Client: The target is an ArsR family transcriptional regulator from Verrucomicrobium sp. GAS474.

Target sequence: MPDLASFARQHKALGDPSRLRIIRLLKEQSLCVCEIESALELPQYAISRHLGILRQAGLVEGWREGTWMHYRLAEKLPKAWLKALDALCEVWDADKQLQKDRKRVKTRCS

Starting minibinder sequence: GMSKEEAMKELMKIVAPYMKEYAAKGIDADEATDKALKNNKKAQKYYMIIAAGEEDEYEPNYAGDFEFMSEGLYQKALQ

Predicted complex (target, then binder):
Amino acid sequence: MPDLASFARQHKALGDPSRLRIIRLLKEQSLCVCEIESALELPQYAISRHLGILRQAGLVEGWREGTWMHYRLAEKLPKAWLKALDALCEVWDADKQLQKDRKRVKTRCS
Amino acid sequence: GMSKEEAMKELMKIVAPYMKEYAAKGIDADEATDKALKNNKKAQKYYMIIAAGEEDEYEPNYAGDFEFMSEGLYQKALQ
């Protein structure tokens, strides 16, 4: 079980609306950076910065697939953490910006 | 293209004064980095070079060790 310092870093990483939006999208499926950028309509540098923060906190994992980096929720996240995320997403899904993000998710970049 | 070291040097010229101001106001590294990059397209380009590694070998969409960069940038600016 991670220590409280690790949990604090994870909670701090979630203290930004853009990072919550990224987490919500990745809960449903892995996405490449281009798909995340397109869905949130934020510039590439901002998406890269947010993904780095989430990755360092242990919330997401990235890998190269073809010419693009892809991301998913980290496989090592505890079950209790994922159950908490499910509950939070039930609340977050009322947010209109997040609803737009989810509609804009494109098929994977080839 | 510009090396990661050159990009860091140029980035620091742009962002260090803002970082010093933000630290005096008690702004944390994550927020300070966001504020310093938001309004400067050259700083954004330099940041992406650092994040992507060597320009010829990597796609610009790759996310490296960005948390390290946020804290590292802040510490360098404050020295």

Consultant: All structures and binding effects here are computed predictions, not measurements.

Client: What happens in the first round, with phenylalanine in place of the binder's Glu67?

Consultant: Predicted binding is stronger. The starting design has no reliable placement on the target, whereas Phe67, in helix 4, now rests against target Arg49, Gly52 and Ile53. The ring may help this design settle by covering that patch. This variant becomes the reference, the best design so far and the basis for further mutations.

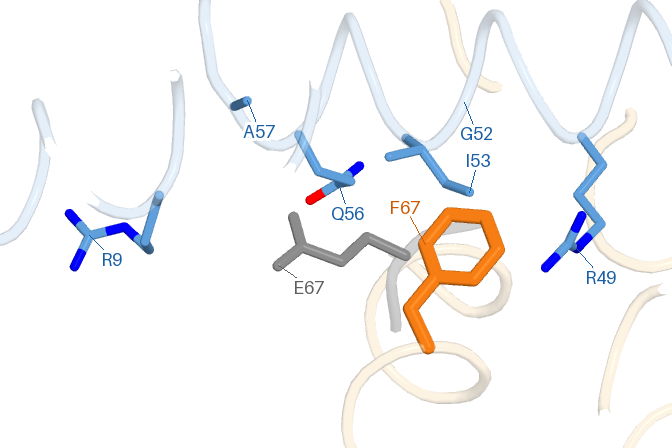
Phenylalanine in place of Glu67 near target Arg49, Gly52 and Ile53, with the old side chain gray, the new one orange and target residues blue. Dashes in these pictures mark polar contacts in a single prediction; the description keeps to bonds found in a majority of the models.

Client: And glutamine in place of Glu54, in the binder's loop?

Consultant: Predicted affinity rises, so Gln54 joins the reference. Glu54 lies against target Arg55, forms a salt bridge with it and hydrogen bonds to target Tyr71. Gln54 instead hydrogen bonds to the side chain and backbone of target Ser48, while its own backbone bonds to Arg55. An amide can donate hydrogen bonds where a carboxylate cannot, which may explain the gain. Elsewhere, binder Glu55 loses a salt bridge with target Arg64 but reaches target Gly62, and binder Phe67 leaves target Gly52.

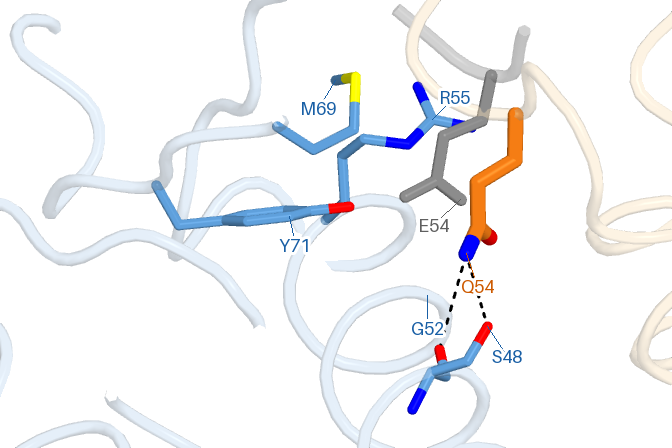
Glutamine in place of Glu54, with target Ser48, Arg55 and Tyr71.

Client: What about methionine in place of Lys38, in binder helix 2?

Consultant: This is expected to be a much weaker binder, and the reference stands. Lys38 only grazes target Tyr45, yet the variant has no dependable bound position. So faint a contact does not explain the loss.

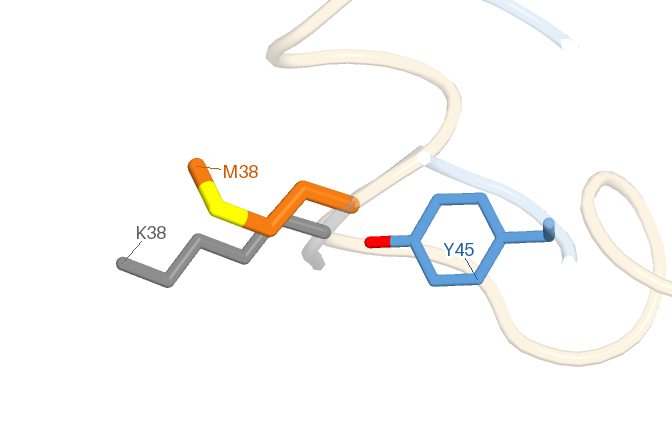
Methionine in place of Lys38, beside target Tyr45.

Client: In the same helix, how does phenylalanine in place of Asp30 fare?

Consultant: Predicted affinity falls sharply. Binder Asp30 forms salt bridges with target Arg19 and Arg49, and its backbone hydrogen bonds to Arg49. With phenylalanine, no convincing complex emerges. Although the aspartate sits near the like charge of target Asp16, pairing with the arginines probably outweighs that repulsion. Asp30 stays.

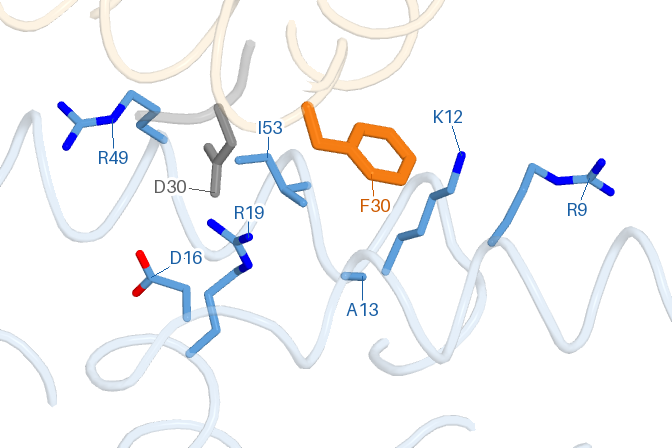
Phenylalanine in place of Asp30, among target Asp16, Arg19 and Arg49.

Client: What does leucine in place of Met48 do, in binder helix 3?

Consultant: It is predicted to be very harmful and is dropped. Met48 fits against target Gln44, Tyr45 and Ser48, while the leucine variant cannot be placed with confidence. Both residues are hydrophobic, so shape may be the issue: branched leucine lacks methionine's reach and flexibility.

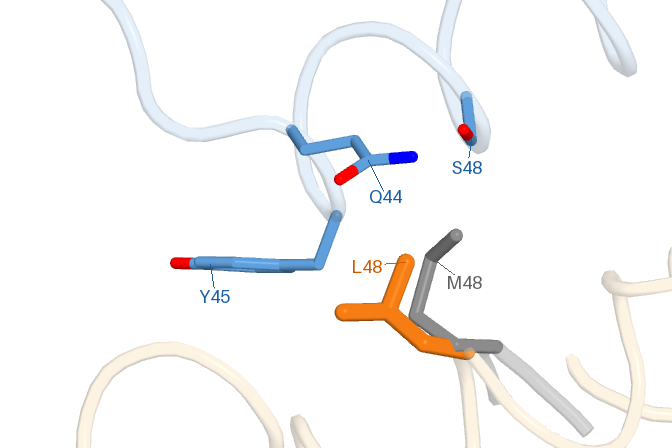
Leucine in place of Met48, with target Gln44, Tyr45 and Ser48.

Client: Suppose the binder has glutamine in place of Gly1, phenylalanine in place of Asp30 and phenylalanine in place of Tyr47.

Consultant: Predicted binding is far weaker, with no settled docking. In the reference, Gly1 has no lasting target contact, and Tyr47, in helix 3, leans on target Ser48 and Arg49. The Asp30 mutation removes the arginines' partner and is very damaging alone, so it could suffice, and the other two cannot be judged. None is kept.

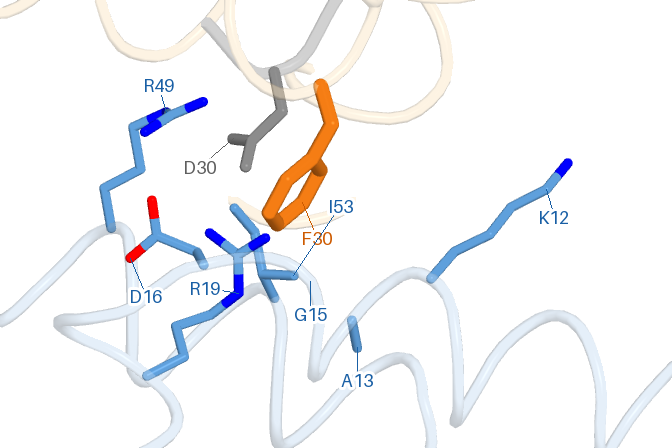
Phenylalanine in place of Asp30, overlaid on the reference pose near target Asp16, Arg19 and Arg49.

Client: And threonine in place of the binder's Asp30?

Consultant: Predicted affinity falls, so aspartate remains. Thr30 preserves the backbone hydrogen bond to target Arg49 but loses the salt bridges, and binder Phe67 slips off target Ile53. A small polar residue apparently lets the complex form without replacing what the charge contributes.

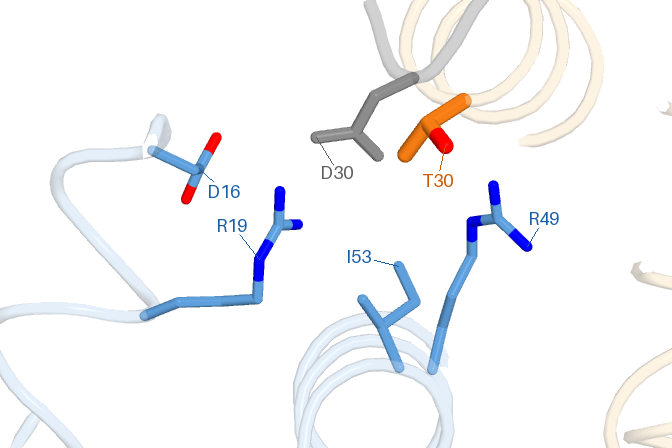
Threonine in place of Asp30, with target Arg19, Arg49 and Ile53.

Client: This round changes binder helix 3: tyrosine in place of Gln44, lysine in place of Tyr47 and glutamine in place of Met48. What follows?

Consultant: Together they are predicted to be very harmful, and the reference holds. Binder Gln44 touches target Tyr45, and with Tyr47 and Met48 it covers the target helix bearing Gln44, Tyr45, Ser48 and Arg49. The variant has no clear binding mode. Lost packing, or a lysine near target Arg49, could be responsible, but the effects cannot be separated.

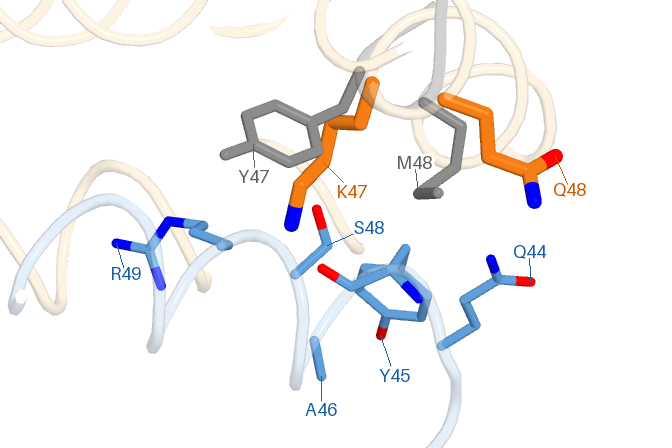
Glutamine in place of Met48 and lysine in place of Tyr47, overlaid on the reference pose by target Tyr45, Ser48 and Arg49.

Client: What of tyrosine in place of the binder's Asp30?

Consultant: Predicted binding is much weaker, and the mutation is discarded. The salt bridges to target Arg19 and Arg49 are no longer possible, and the binder's position becomes uncertain. As with phenylalanine, a bulky neutral ring seems to suit this site less than threonine does.

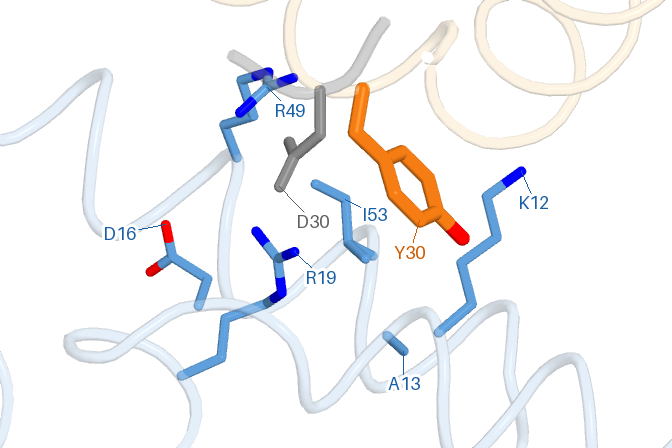
Tyrosine in place of Asp30, near target Asp16, Arg19 and Arg49.

Client: In binder helix 4, how about glutamate in place of Gly64, tyrosine in place of Phe67 and lysine in place of Met69?

Consultant: This is expected to be a stronger binder, and all three enter the reference. Glu64 rests on target Gln56, which glycine hardly reaches. Tyr67 keeps phenylalanine's contact with target Ile53, and binder position 69 has no steady contact before or after. Binder Asp56 also gains a salt bridge with target Arg64. The added contacts may account for the gain, though no single mutation can be credited.

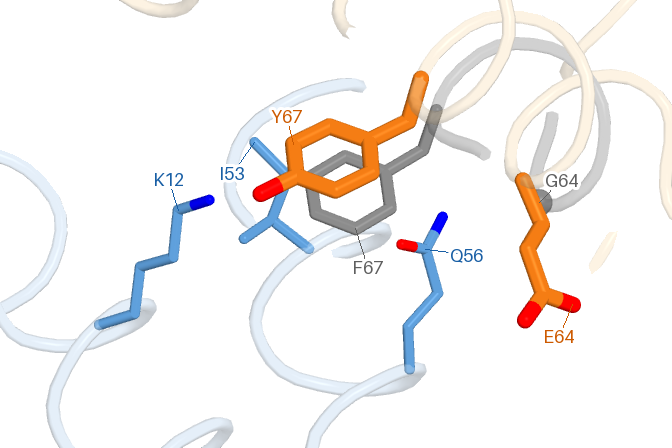
Tyrosine in place of Phe67 and glutamate in place of Gly64, with target Ile53 and Gln56.

Client: What comes of glutamate in place of the binder's Gln44?

Consultant: Predicted affinity falls steeply, so glutamine stays. Gln44 lies against target Tyr45, whereas the variant finds no reliable fit. The side chains are nearly the same shape, which suggests that a negative charge is poorly tolerated beside that ring.

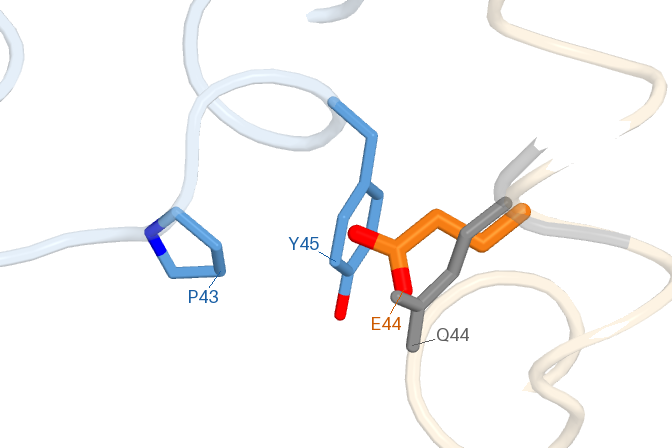
Glutamate in place of binder Gln44, overlaid on the reference pose near target Pro43 and Tyr45.

Client: And methionine in place of the binder's Lys38, on the current reference?

Consultant: Here it is predicted to be harmless, with binding about the same, and the reference is unchanged. Either side chain merely brushes target Tyr45. The contrast with round three suggests that the effect depends on the rest of the binder.

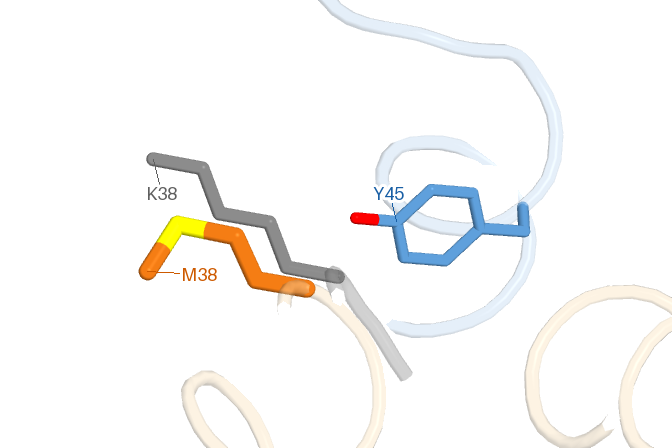
Methionine in place of Lys38, next to target Tyr45.

Client: How does asparagine in place of the binder's Tyr47 do?

Consultant: Predicted binding is far weaker, and Tyr47 is retained. Its ring spans target Ser48 and Arg49, and the variant has no well-defined placement. Asparagine is probably too short and polar to supply that packing surface.

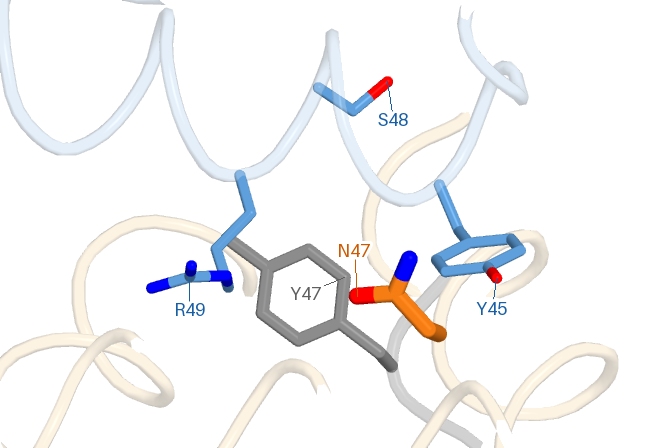
Asparagine in place of Tyr47, with target Tyr45, Ser48 and Arg49.

Client: What if the binder carries glutamate in place of Asp34, tryptophan in place of Leu37 and phenylalanine in place of Glu55?

Consultant: A much weaker binder is expected, so none carries forward. In helix 2, Asp34 skims target Arg49 and Leu37 sits on target Tyr45. In the loop, Glu55 nestles against target Gly62, Met69 and Tyr71, hydrogen bonding to Tyr71 and, through its backbone, to target Arg55. The variant yields no credible complex. Crowding by tryptophan and loss of the Tyr71 bond are both plausible causes.

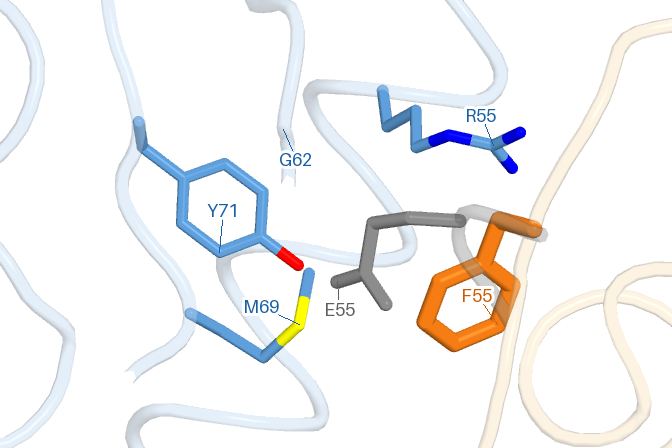
Phenylalanine in place of Glu55, overlaid on the reference pose with target Arg55, Gly62, Met69 and Tyr71.

Client: And asparagine in place of Lys38, lysine in place of Gln54 and asparagine in place of Tyr67?

Consultant: Predicted affinity falls a long way, and the reference stands. There, binder Lys38 scarcely meets target Tyr45, the backbone of binder Gln54 bonds to target Arg55, and binder Tyr67 covers target Ile53. How the variant docks is unclear. Lysine may be repelled by Arg55, and asparagine may cover Ile53 poorly, but neither is tested alone.

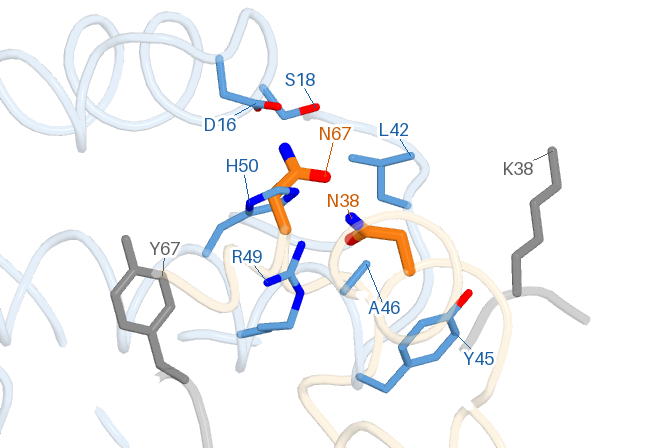
Asparagine in place of both Tyr67 and Lys38, overlaid on the reference pose near target Tyr45 and Arg49.

Client: In the binder's loop, what about tyrosine in place of Glu55, isoleucine in place of Asp56 and leucine in place of Asn61?

Consultant: The set is predicted to be very harmful and is not adopted. It replaces the glutamate bonded to target Tyr71, the aspartate paired with target Arg64 and an asparagine that just reaches target Arg55, leaving no trustworthy bound arrangement. This loop may need its acidic groups more than extra hydrophobic surface.

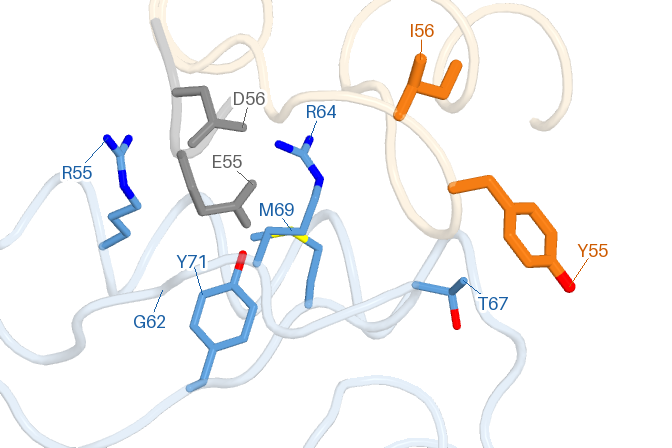
Tyrosine in place of Glu55 and isoleucine in place of Asp56, overlaid on the reference pose by target Arg55, Arg64 and Tyr71.

Client: What happens with methionine in place of Lys38, glutamate in place of Tyr67 and glutamate in place of Phe68?

Consultant: Predicted binding is stronger, and this becomes the reference. Binder Glu67 still touches target Ile53 and adds a salt bridge with target Arg49, although binder Asp30 loses its backbone bond to that arginine. Met38 remains at the edge of target Tyr45, and binder position 68 has no stable contact either way. The salt bridge is a likely contributor, but this round does not isolate it. The starting design also has Glu67, so its value seems to depend on the other mutations.

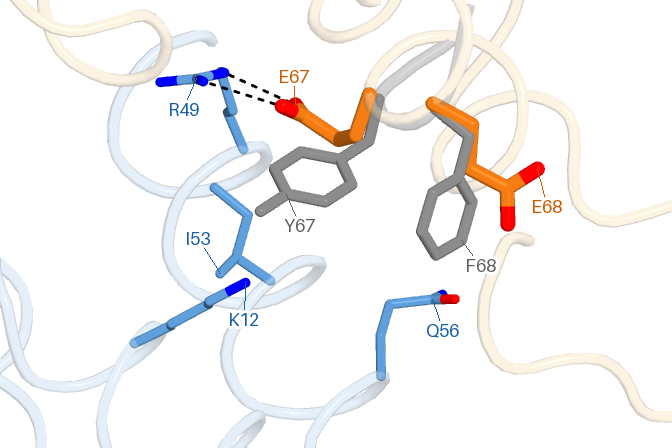
Glutamate in place of both Tyr67 and Phe68, with target Arg49, Ile53 and Gln56.

Client: And methionine in place of that Glu67?

Consultant: Predicted affinity falls, so glutamate is kept. Met67 maintains the contact with target Ile53 but cannot pair with target Arg49. Binder Asp34 picks up a salt bridge to Arg49, apparently without making up the difference. This single mutation supports a role for the charge at position 67.

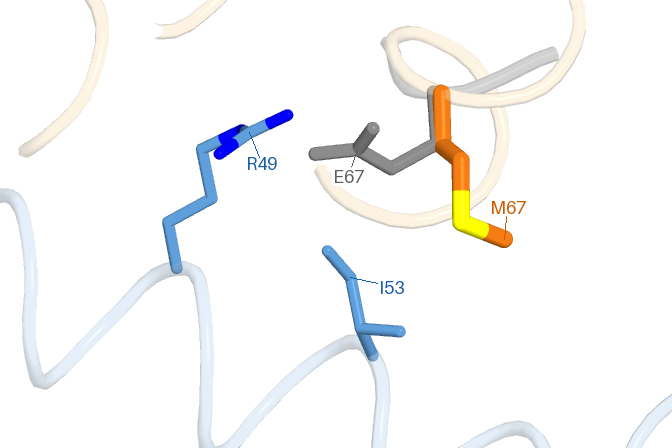
Methionine in place of Glu67, beside target Arg49 and Ile53.

Client: How does the binder fare with tyrosine in place of Thr33, serine in place of Met48 and tyrosine in place of Glu55?

Consultant: Predicted binding is much weaker, and the reference holds. Thr33, in helix 2, rests on target Arg49; Met48 covers target Gln44, Tyr45 and Ser48; and Glu55 lies along target Arg55, Gly62, Met69 and Tyr71. The variant has no secure placement. Serine may leave a gap and the tyrosines may crowd their sites, but their shares are unknown.

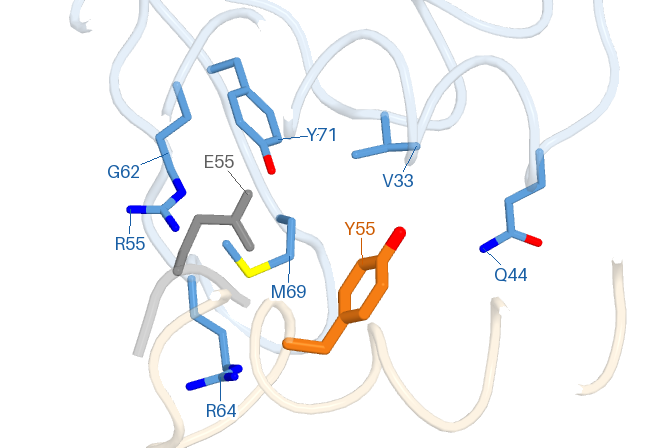
Tyrosine in place of Glu55, overlaid on the reference pose among target Arg55, Gly62, Met69 and Tyr71.

Client: Which design is best overall?

Consultant: The one from round seventeen, which has a confidently modelled interface and is expected to be a far stronger binder than the start. It differs by Met38, Gln54, Glu64, Glu68 and Lys69, with position 67 back at glutamate.

Its sequence is: GMSKEEAMKELMKIVAPYMKEYAAKGIDADEATDKALMNNKKAQKYYMIIAAGQEDEYEPNYAEDFEEKSEGLYQKALQ

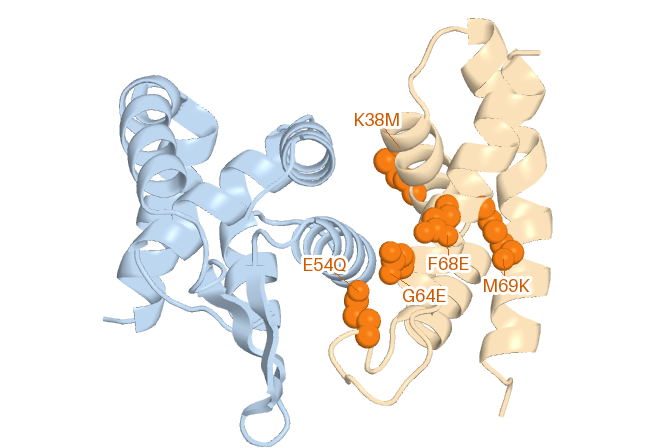
The final complex, with the target pale blue, the binder pale orange and side chains that differ from the start as orange spheres.

Client: So what does this target want from a binder?

Consultant: The predictions favor acidic side chains facing its arginines: binder Asp30 with target Arg19 and Arg49, binder Asp56 with target Arg64, and binder Glu67 with target Arg49, where it also touches Ile53. Along the target helix from Gln44 to Arg49, they favor uncharged packing from the binder's small Thr33, hydrophobic Leu37, neutral Gln44, aromatic Tyr47 and flexible Met48. They also favor an amide at binder position 54 to bond with target Ser48, glutamate at 55 for target Tyr71, and glutamate at 64 against target Gln56. Support is less direct for binder positions 33, 37, 55, 56 and 64, which change only in combinations.

They disfavor losing the charge at binder position 30, especially to a ring, along with an acid at 44, a short polar residue at 47, leucine at 48, and combinations that make the acidic loop hydrophobic.